Designing a minibinder for a Paenibacillus anti-sigma factor antagonist

The target is an anti-sigma factor antagonist from Paenibacillus.

Target sequence: MNPFSIKDVREAGSALIVELQGSLTMEAEQPLLNLRDWKRGLGGSSRTLVFDFRLVSSFSSSGIRVLTRIVRWGADGGYQSFAHGLTEQYQRLFRMLGLTTYLMIYPDEYSILQRLEA

Starting binder sequence: SSDDPNIREYIIDLGEPPGDPDLELVARLNKKTGEVTFEWFSGKEVRELTEAEKRMYAEAVRMMSELDEAEAAQ

The two are predicted to dock like this:
């Protein structure tokens, strides 16, 4: 089991970029929910949330549930959510669970940021 | 059995908005047979799942199990 951590949080233009690491399980809930008051938005001027999953080794249903809450609150609360760094297997799973309705999956951070500039 | 090492549990959040434990579904996968059963986290039946919902969630749960098995095998 790889311990969960939020490796980095930074802003790039209108995007809040959250780099995650380890196993996204029940242990991820408190760090993620404490990072922002997601129901109220991202803080500052950010209107776009980007999850970087490159260093995430696994997801559990509890971890996916936390992500789902955040991205669905974003759709209600005035931010769009994007992700990169997912394996094809996890992309398919997210699609089956309907998460991709609220979480746009891209190949890398650069492609997300280019999308936001268009 | 409940202590069977072949049983894996998964939580599916059906709440709108999400995060309501009364609307969380526990899926239990038997890894040997592929059979999936469902129980509401609260212990009380909140509503009846459709057959389509059962199939969709069972497939997702089996995929999560396969991914977890593949990563553990490294």
């Amino acid at each position: 089991m790889n311990p969960f951590s939020i490796k980095d949080v930074r802003e790039a233009g209108s995007a809040l970029i959250v780099e995650l690491q380890g196993s996204l399980t029940m242990e991820a809930e408190q760090p993620l929910l404490n990072l922002r008051d997601w129901k109220r938005g991202l803080g500052g001027s950010s209107r776009t949330l980007v999850f970087d999953f490159r260093l995430v080794s696994s997801f559990s249903s509890s971890g996916i549930r936390v992500l789902t809450r955040i991205v669905r609150w974003g759709a209600d609360g005035g931010y769009q959510s994007f992700a990169h760094g997912l394996t094809e297997q996890y992309q398919r799973l997210f699609r089956m669970l309907g998460l991709t309705t609220y979480l746009m999956i891209y190949p890398d951070e650069y492609s997300i940021l280019q999308r936001l500039e268009a | 059995s409940s202590d069977d090492p072949n049983i894996r549990e998964y939580i599916i959040d059906l709440g709108e908005p999400p995060g309501d434990p009364d609307l969380e579904l526990v899926a239990r996968l038997n890894k040997k047979t592929g059979e999936v059963t469902f129980e509401w986290f609260s212990g009380k039946e909140v509503r009846e799942l459709t057959e389509a919902e059962k199939r969709m969630y069972a497939e997702a749960v089996r995929m999560m199990s396969e991914l977890d098995e593949a990563e553990a095998a490294q």

Every structure here, and every gain, loss or tie in binding, is a computed estimate rather than a measurement.

The binder's E59, on its helix, lies against the target's M96. What does E59F do there?

Result: Predicted binding is reduced, and the candidate cannot be placed reliably on the target. An aromatic ring is often a good neighbour for methionine, but this site may not accommodate its rigid bulk.

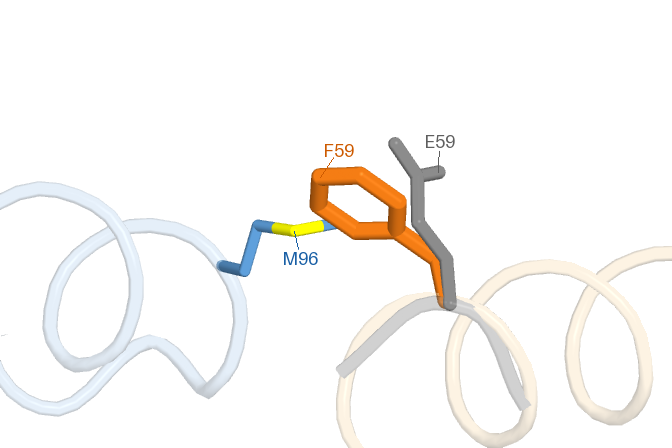
E59F beside the target's M96, with the old side chain in gray, the new one in orange and target residues in blue. Each close-up shows one of several predicted models, with close polar atoms joined by dashes; the text follows the consensus of the predictions, so the two can differ.

On the binder's second strand, E24 forms a salt bridge with the target's R65, while L67 in the helix rests on the target's Q89 and Y90. What follows from E24K together with L67K?

Result: This is a poorer predicted binder than the start, with no dependable bound structure. One lysine would face a like charge, and the other puts a charge where leucine made nonpolar contact. Either could be responsible.

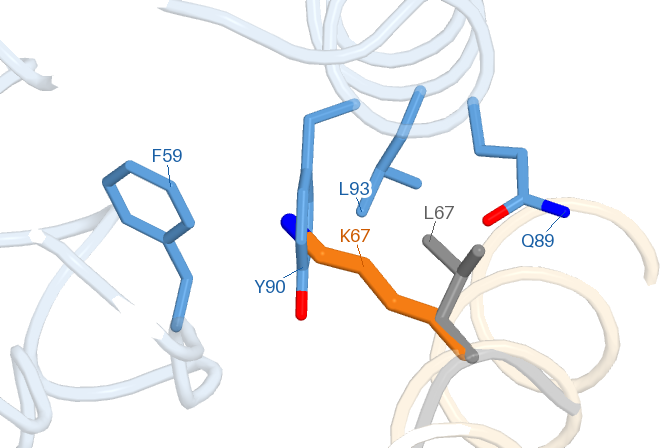
L67K near the target's F59, Q89, Y90 and L93.

How about L67A with E71R? Both are in the binder's helix, where L67 meets the target's Q89 and Y90, and E71 only grazes its S58.

Result: The modelled interface deteriorates, and the binding position becomes uncertain. Alanine probably leaves a gap where leucine sat, though the charge reversal at 71 may also contribute.

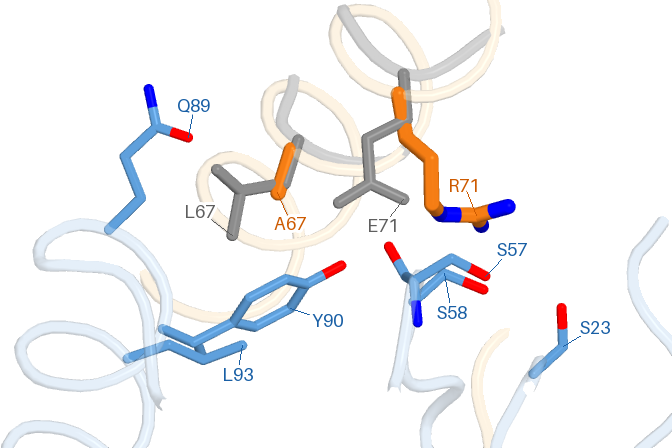
L67A and E71R among the target's S58, Q89, Y90 and neighbouring residues.

I11, on the binder's first strand, leans on the target's R65. Does I11L make a difference?

Result: Predicted binding is essentially unchanged, and the start remains the best design so far. Leucine keeps the contact with R65, suggesting that either isomer can lie along the hydrocarbon part of an arginine.

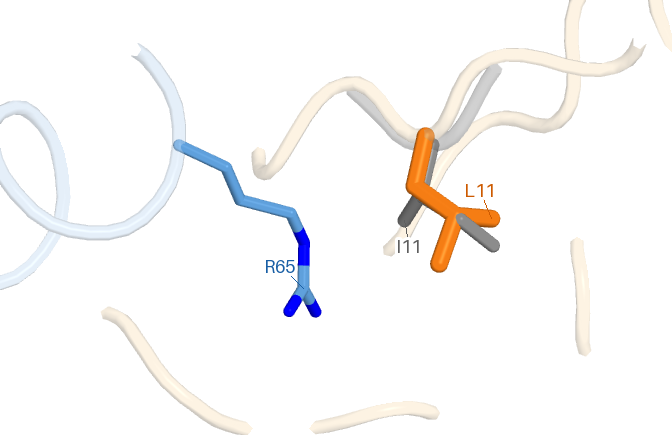
I11L beside the target's R65.

Next door, the binder's Y10 touches the target's S61. What happens when Y10I is paired with L67S, at the leucine that meets the target's Q89 and Y90?

Result: The pair reduces predicted binding and leaves no trustworthy placement. Losing the ring and losing the leucine are both plausible causes. Each candidate lacking L67 has fallen behind, but always with another edit alongside.

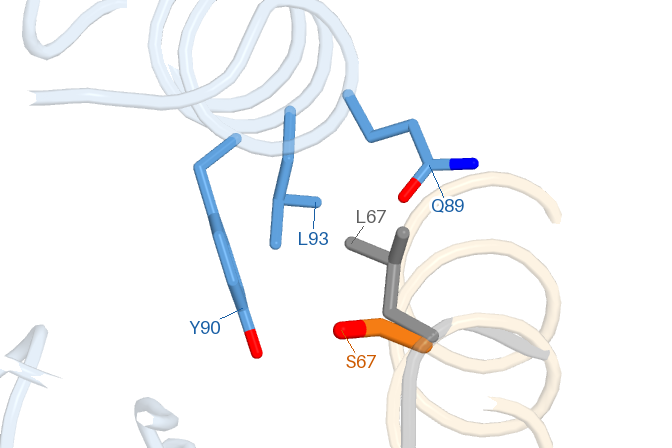
L67S near the target's Q89, Y90 and L93.

The binder's A60 points its methyl group from the helix toward the target's L97. How does A60F fare?

Result: It is a poorer predicted binder, without a settled arrangement on the target. Phenylalanine suits leucine chemically, so the likelier problem is room: the helix may sit too close for a ring.

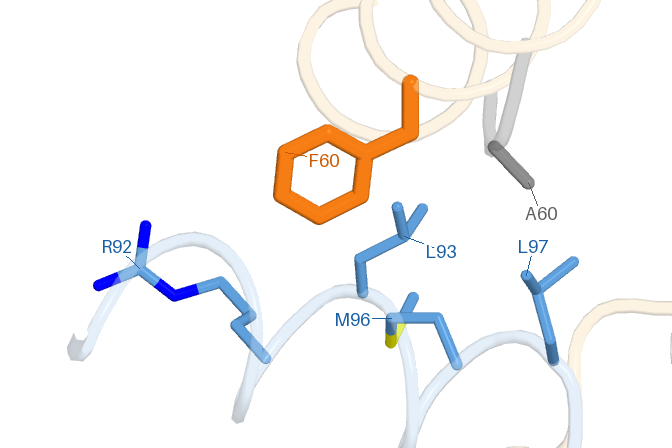
A60F with the target's R92, L93, M96 and L97.

And what of A60M, at that same contact with the target's L97, combined with E24G, at the binder's salt bridge to the target's R65?

Result: Again the modelled interface deteriorates and the placement is unreliable. Methionine may crowd position 60 as phenylalanine seemed to, but glycine also removes a charge pair and could loosen the strand. The effects cannot be separated.

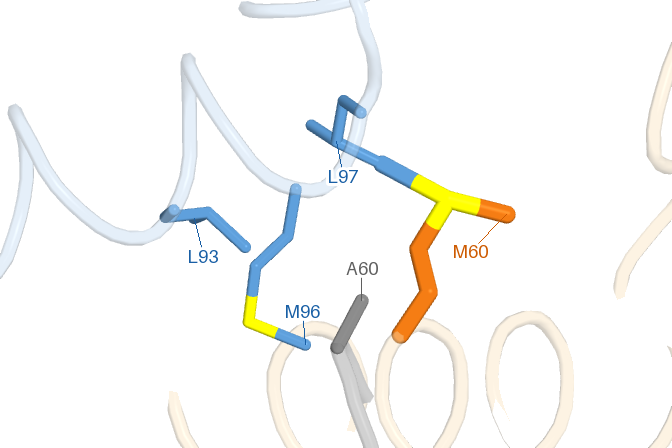
A60M with the target's L93, M96 and L97.

Y57, one helical turn earlier in the binder, has no consistent contact with the target. What does Y57L bring?

Result: Predicted binding is greatly improved, and this becomes the best design so far. L57 meets the target's L97, plausibly because a wholly nonpolar side chain settles there more readily than one ending in a hydroxyl. Elsewhere, the binder's A60 gains contact with the target's M96 and its D13 forms a salt bridge with R72, while its P18 loses touch with R69.

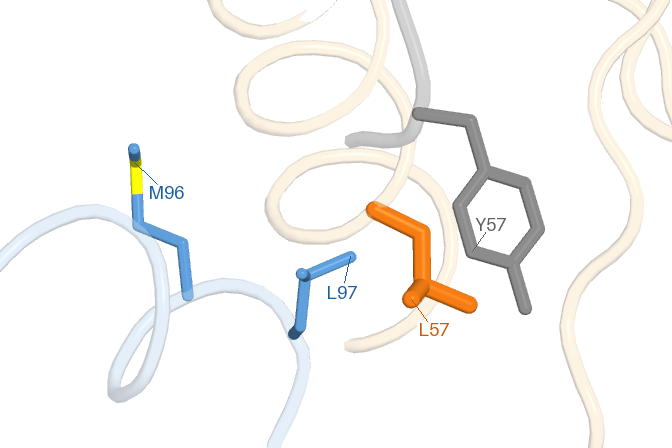
Y57L beside the target's M96 and L97.

With L57 carried forward, consider the binder's loop residue G15, whose backbone hydrogen-bonds to the target's R72. What comes of G15Y plus L57V, at the contact with the target's L97?

Result: Predicted binding is sharply reduced, with no credible bound structure. The loop may need glycine's small size or backbone freedom, and valine may fall short of L97. Neither edit is tested alone.

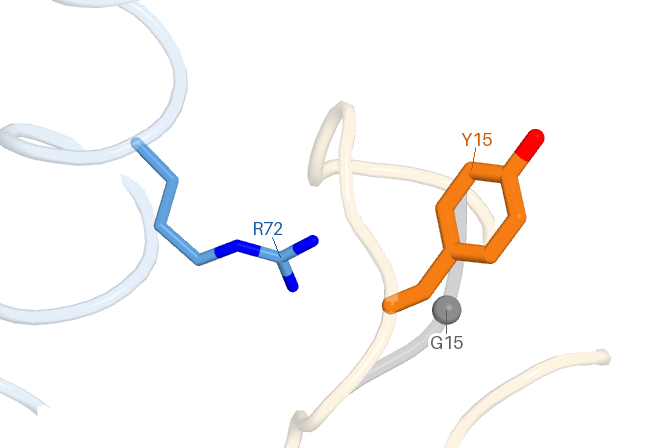
G15Y beside the target's R72.

The binder's E16, in that loop, forms a salt bridge with the target's R72 but also lies near the like charge of its D76. The binder's M63, in the helix, contacts the target's Q89, L93 and M96. What do E16I and M63G do together?

Result: The modelled interface improves greatly, and both edits pass into the best design so far. I16 nestles against the target's A75, D76 and Y102, while G63 only brushes L93. The binder's D13 shifts its salt bridge from R72 to R65, and its L14 gains a backbone hydrogen bond to R72. The binder's E24 loses its salt bridge with R65, and its P18 a backbone hydrogen bond to W73. Trading charge repulsion for nonpolar contact could explain the gain, but this candidate alone cannot divide the credit.

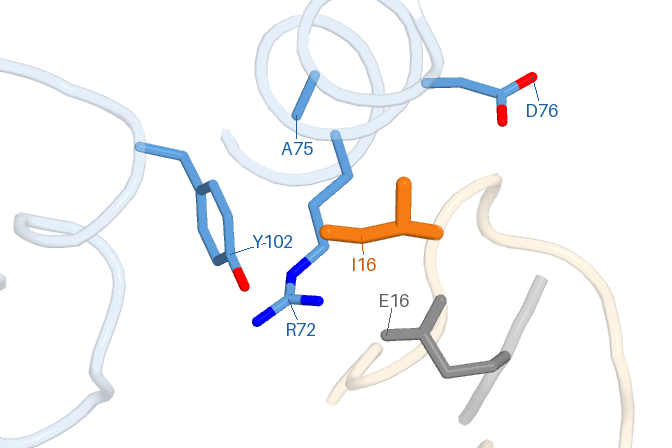
E16I among the target's R72, A75, D76 and Y102.

In this updated binder, L57 still sits against the target's L97. What is the effect of L57F?

Result: Predicted binding is about the same, so leucine stays. F57 keeps the contact with L97, and the binder's I12 now reaches that residue too. Since a ring fits here, the original tyrosine's drawback may have been its hydroxyl rather than its size.

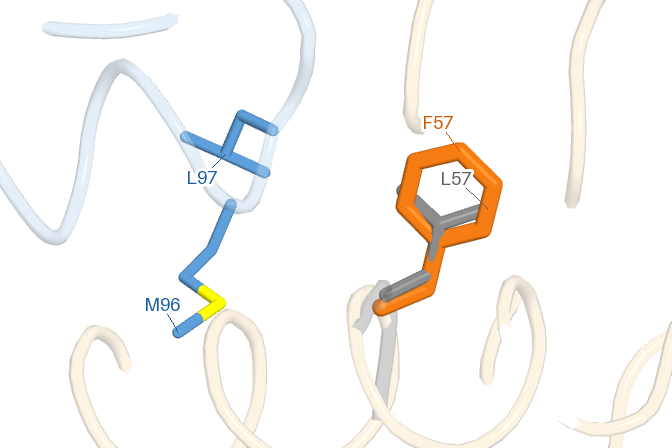
L57F beside the target's M96 and L97.

The binder's I16 touches the target's A75, D76 and Y102. What if I16E restores glutamate while G63 stays?

Result: This is a far poorer predicted binder, and its position on the target is unresolved. The reversal shows that isoleucine matters in this design, probably by covering nonpolar surface without bringing a negative charge toward D76. Whether M63G helps remains unknown.

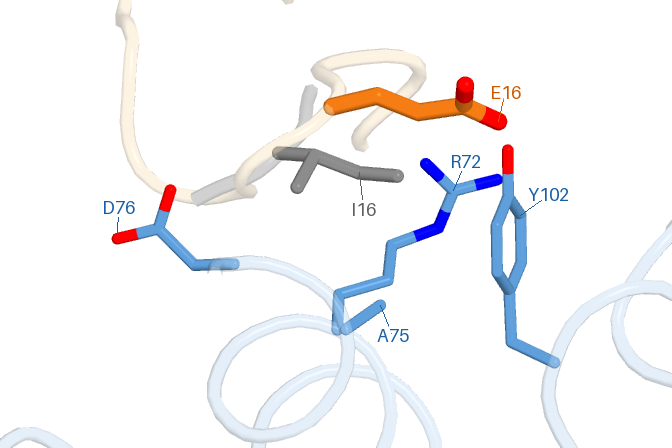
I16E among the target's R72, A75, D76 and Y102.

Back on the binder's first strand, Y10 lies against the target's S61. How does Y10Q compare?

Result: The modelled interface deteriorates badly, leaving no reliable placement. Glutamine can form hydrogen bonds but lacks a broad, flat face, and the earlier Y10I candidate also lost that ring. The contact with S61 alone hardly explains so large an effect.

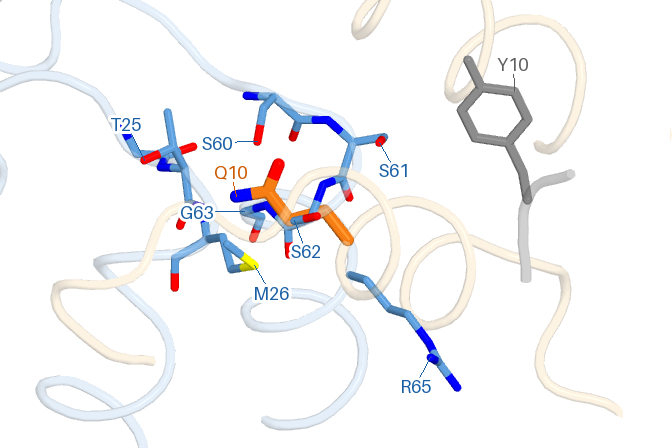
Y10Q near the target's T25, S60, S61, R65 and surrounding residues.

P18 in the binder's loop now rests on the target's R69, R72 and W73, and the binder's L57 on L97. Where do P18S and L57P together lead?

Result: Predicted binding is much reduced, and no convincing complex emerges. Serine gives up proline's rigidity and nonpolar surface, while proline at 57 may disrupt the helix. Either might be enough.

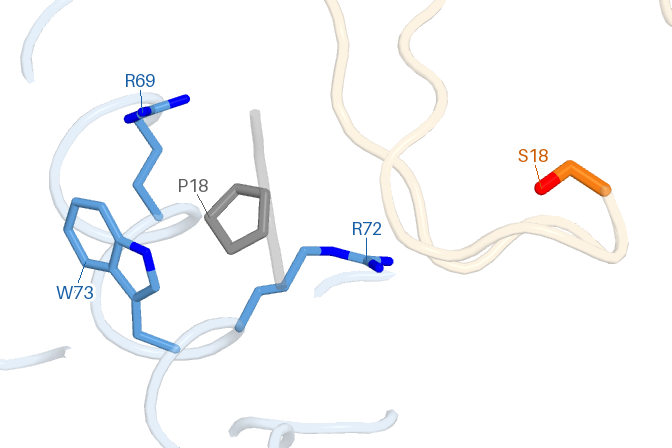
P18S near the target's R69, R72 and W73.

What about L57K alone, at the binder's contact with the target's L97?

Result: Lysine makes a far poorer predicted binder, with no firm placement. Its charged tip is probably costly beside a hydrophobic patch, which fits the preference here for leucine or phenylalanine over tyrosine.

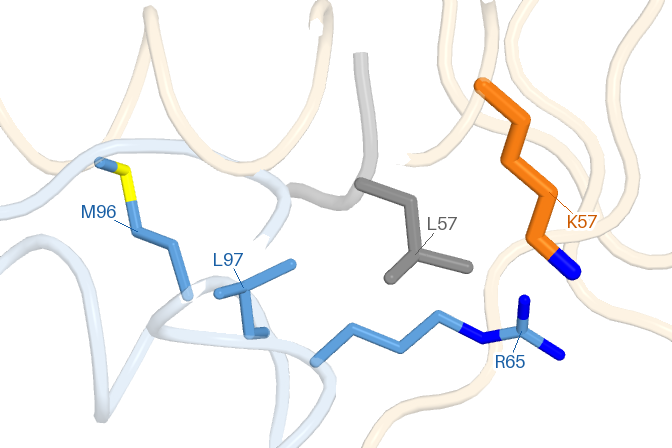
L57K with the target's R65, M96 and L97.

Return to the binder's I16 and its contacts with the target's A75, D76 and Y102. What does I16M do?

Result: Predicted binding is greatly reduced. M16 only skims the target's R72 and Y102, and the binder's D13 and M64 lose their close fit against R65 and I64, respectively. Hydrophobicity alone seems insufficient, as a flexible, unbranched chain does not reproduce isoleucine's fit.

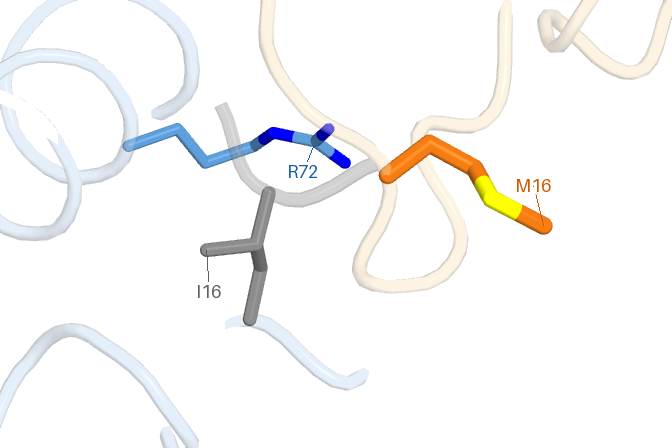
I16M beside the target's R72.

By now the binder's E24 makes only marginal contact with the target's R65, while its L57 still meets L97. How do E24Y and L57F work as a pair?

Result: The modelled interface deteriorates severely, and the bound arrangement is in doubt. Because L57F alone was neutral, suspicion falls on E24Y or on the combination. The faint contact explains little, though glutamate may help offset the target's nearby positive charge.

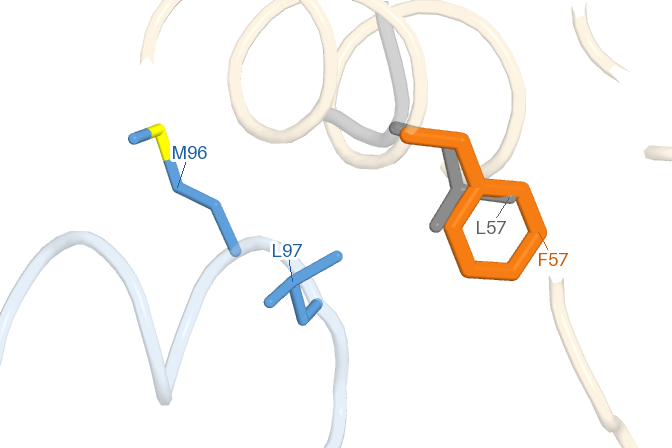
L57F, from the candidate that also carries E24Y, beside the target's M96 and L97.

What happens with I16F, which puts a ring where the binder's isoleucine meets the target's A75, D76 and Y102?

Result: It is a much poorer predicted binder. F16 merely grazes the target's R72. The binder's E24 regains its salt bridge with R65, but its D13, P17 and L67 lose close contacts with the target's R65, D76 and F59, respectively. Taken with methionine and glutamate, this suggests that the site favors a compact, branched, nonpolar shape.

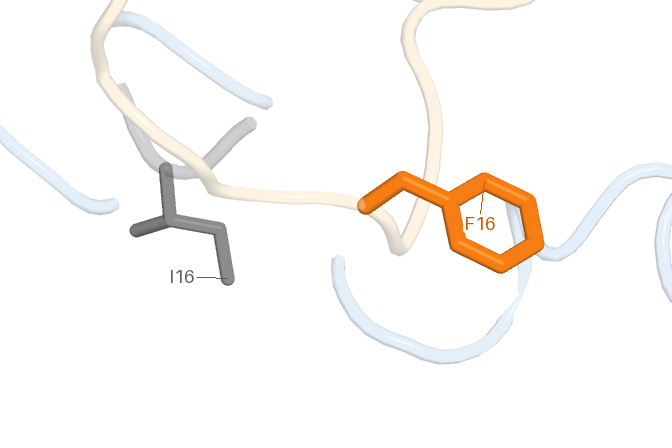
I16F, with no target residue close enough to be drawn.

The best design overall carries E16I, Y57L and M63G. It is a far better predicted binder than the start, and its interface is modelled with confidence.

Final binder sequence: SSDDPNIREYIIDLGIPPGDPDLELVARLNKKTGEVTFEWFSGKEVRELTEAEKRMLAEAVRGMSELDEAEAAQ

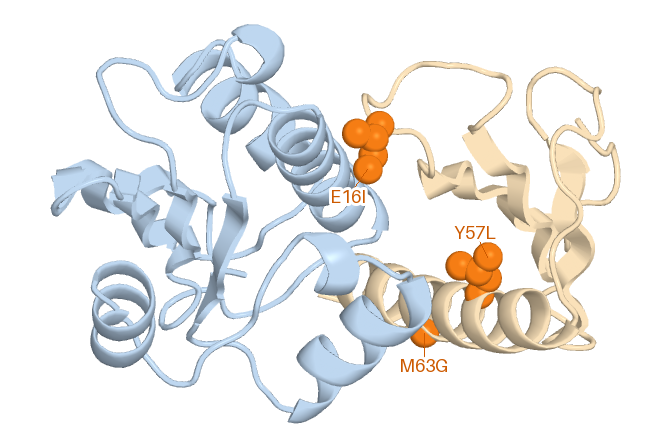
The final complex, with the target in pale blue, the binder in pale orange and side chains that differ from the start as orange spheres.

What does this target want from a binder? The predictions favor nonpolar contact at two separate places. At the target's M96 and L97, they favor leucine or phenylalanine at binder position 57, a small alanine at 60, and glutamate over phenylalanine at 59. At the target's A75, D76 and Y102, they favor isoleucine at binder position 16.

Around these, the binder's D13 forms salt bridges with the target's R65 and R69, its backbone from 13 to 15 hydrogen-bonds to R72, and its P18 rests on R69, R72 and W73. The target's S61 is met by the binder's Y10, M64 and hydrogen-bonding D68, with M64 also reaching I64, L93 and L97, and the binder's L67 covers the target's F59 and Y90. Tyrosine is favored at binder position 10, and either isoleucine or leucine serves at 11.

The predictions argue against lysine or tyrosine at binder position 57, bulk at 60, glutamine at 10, and glutamate, methionine or phenylalanine at 16. Keeping the binder's G15, P18, E24 and L67 also looks prudent, although that evidence comes only from paired edits.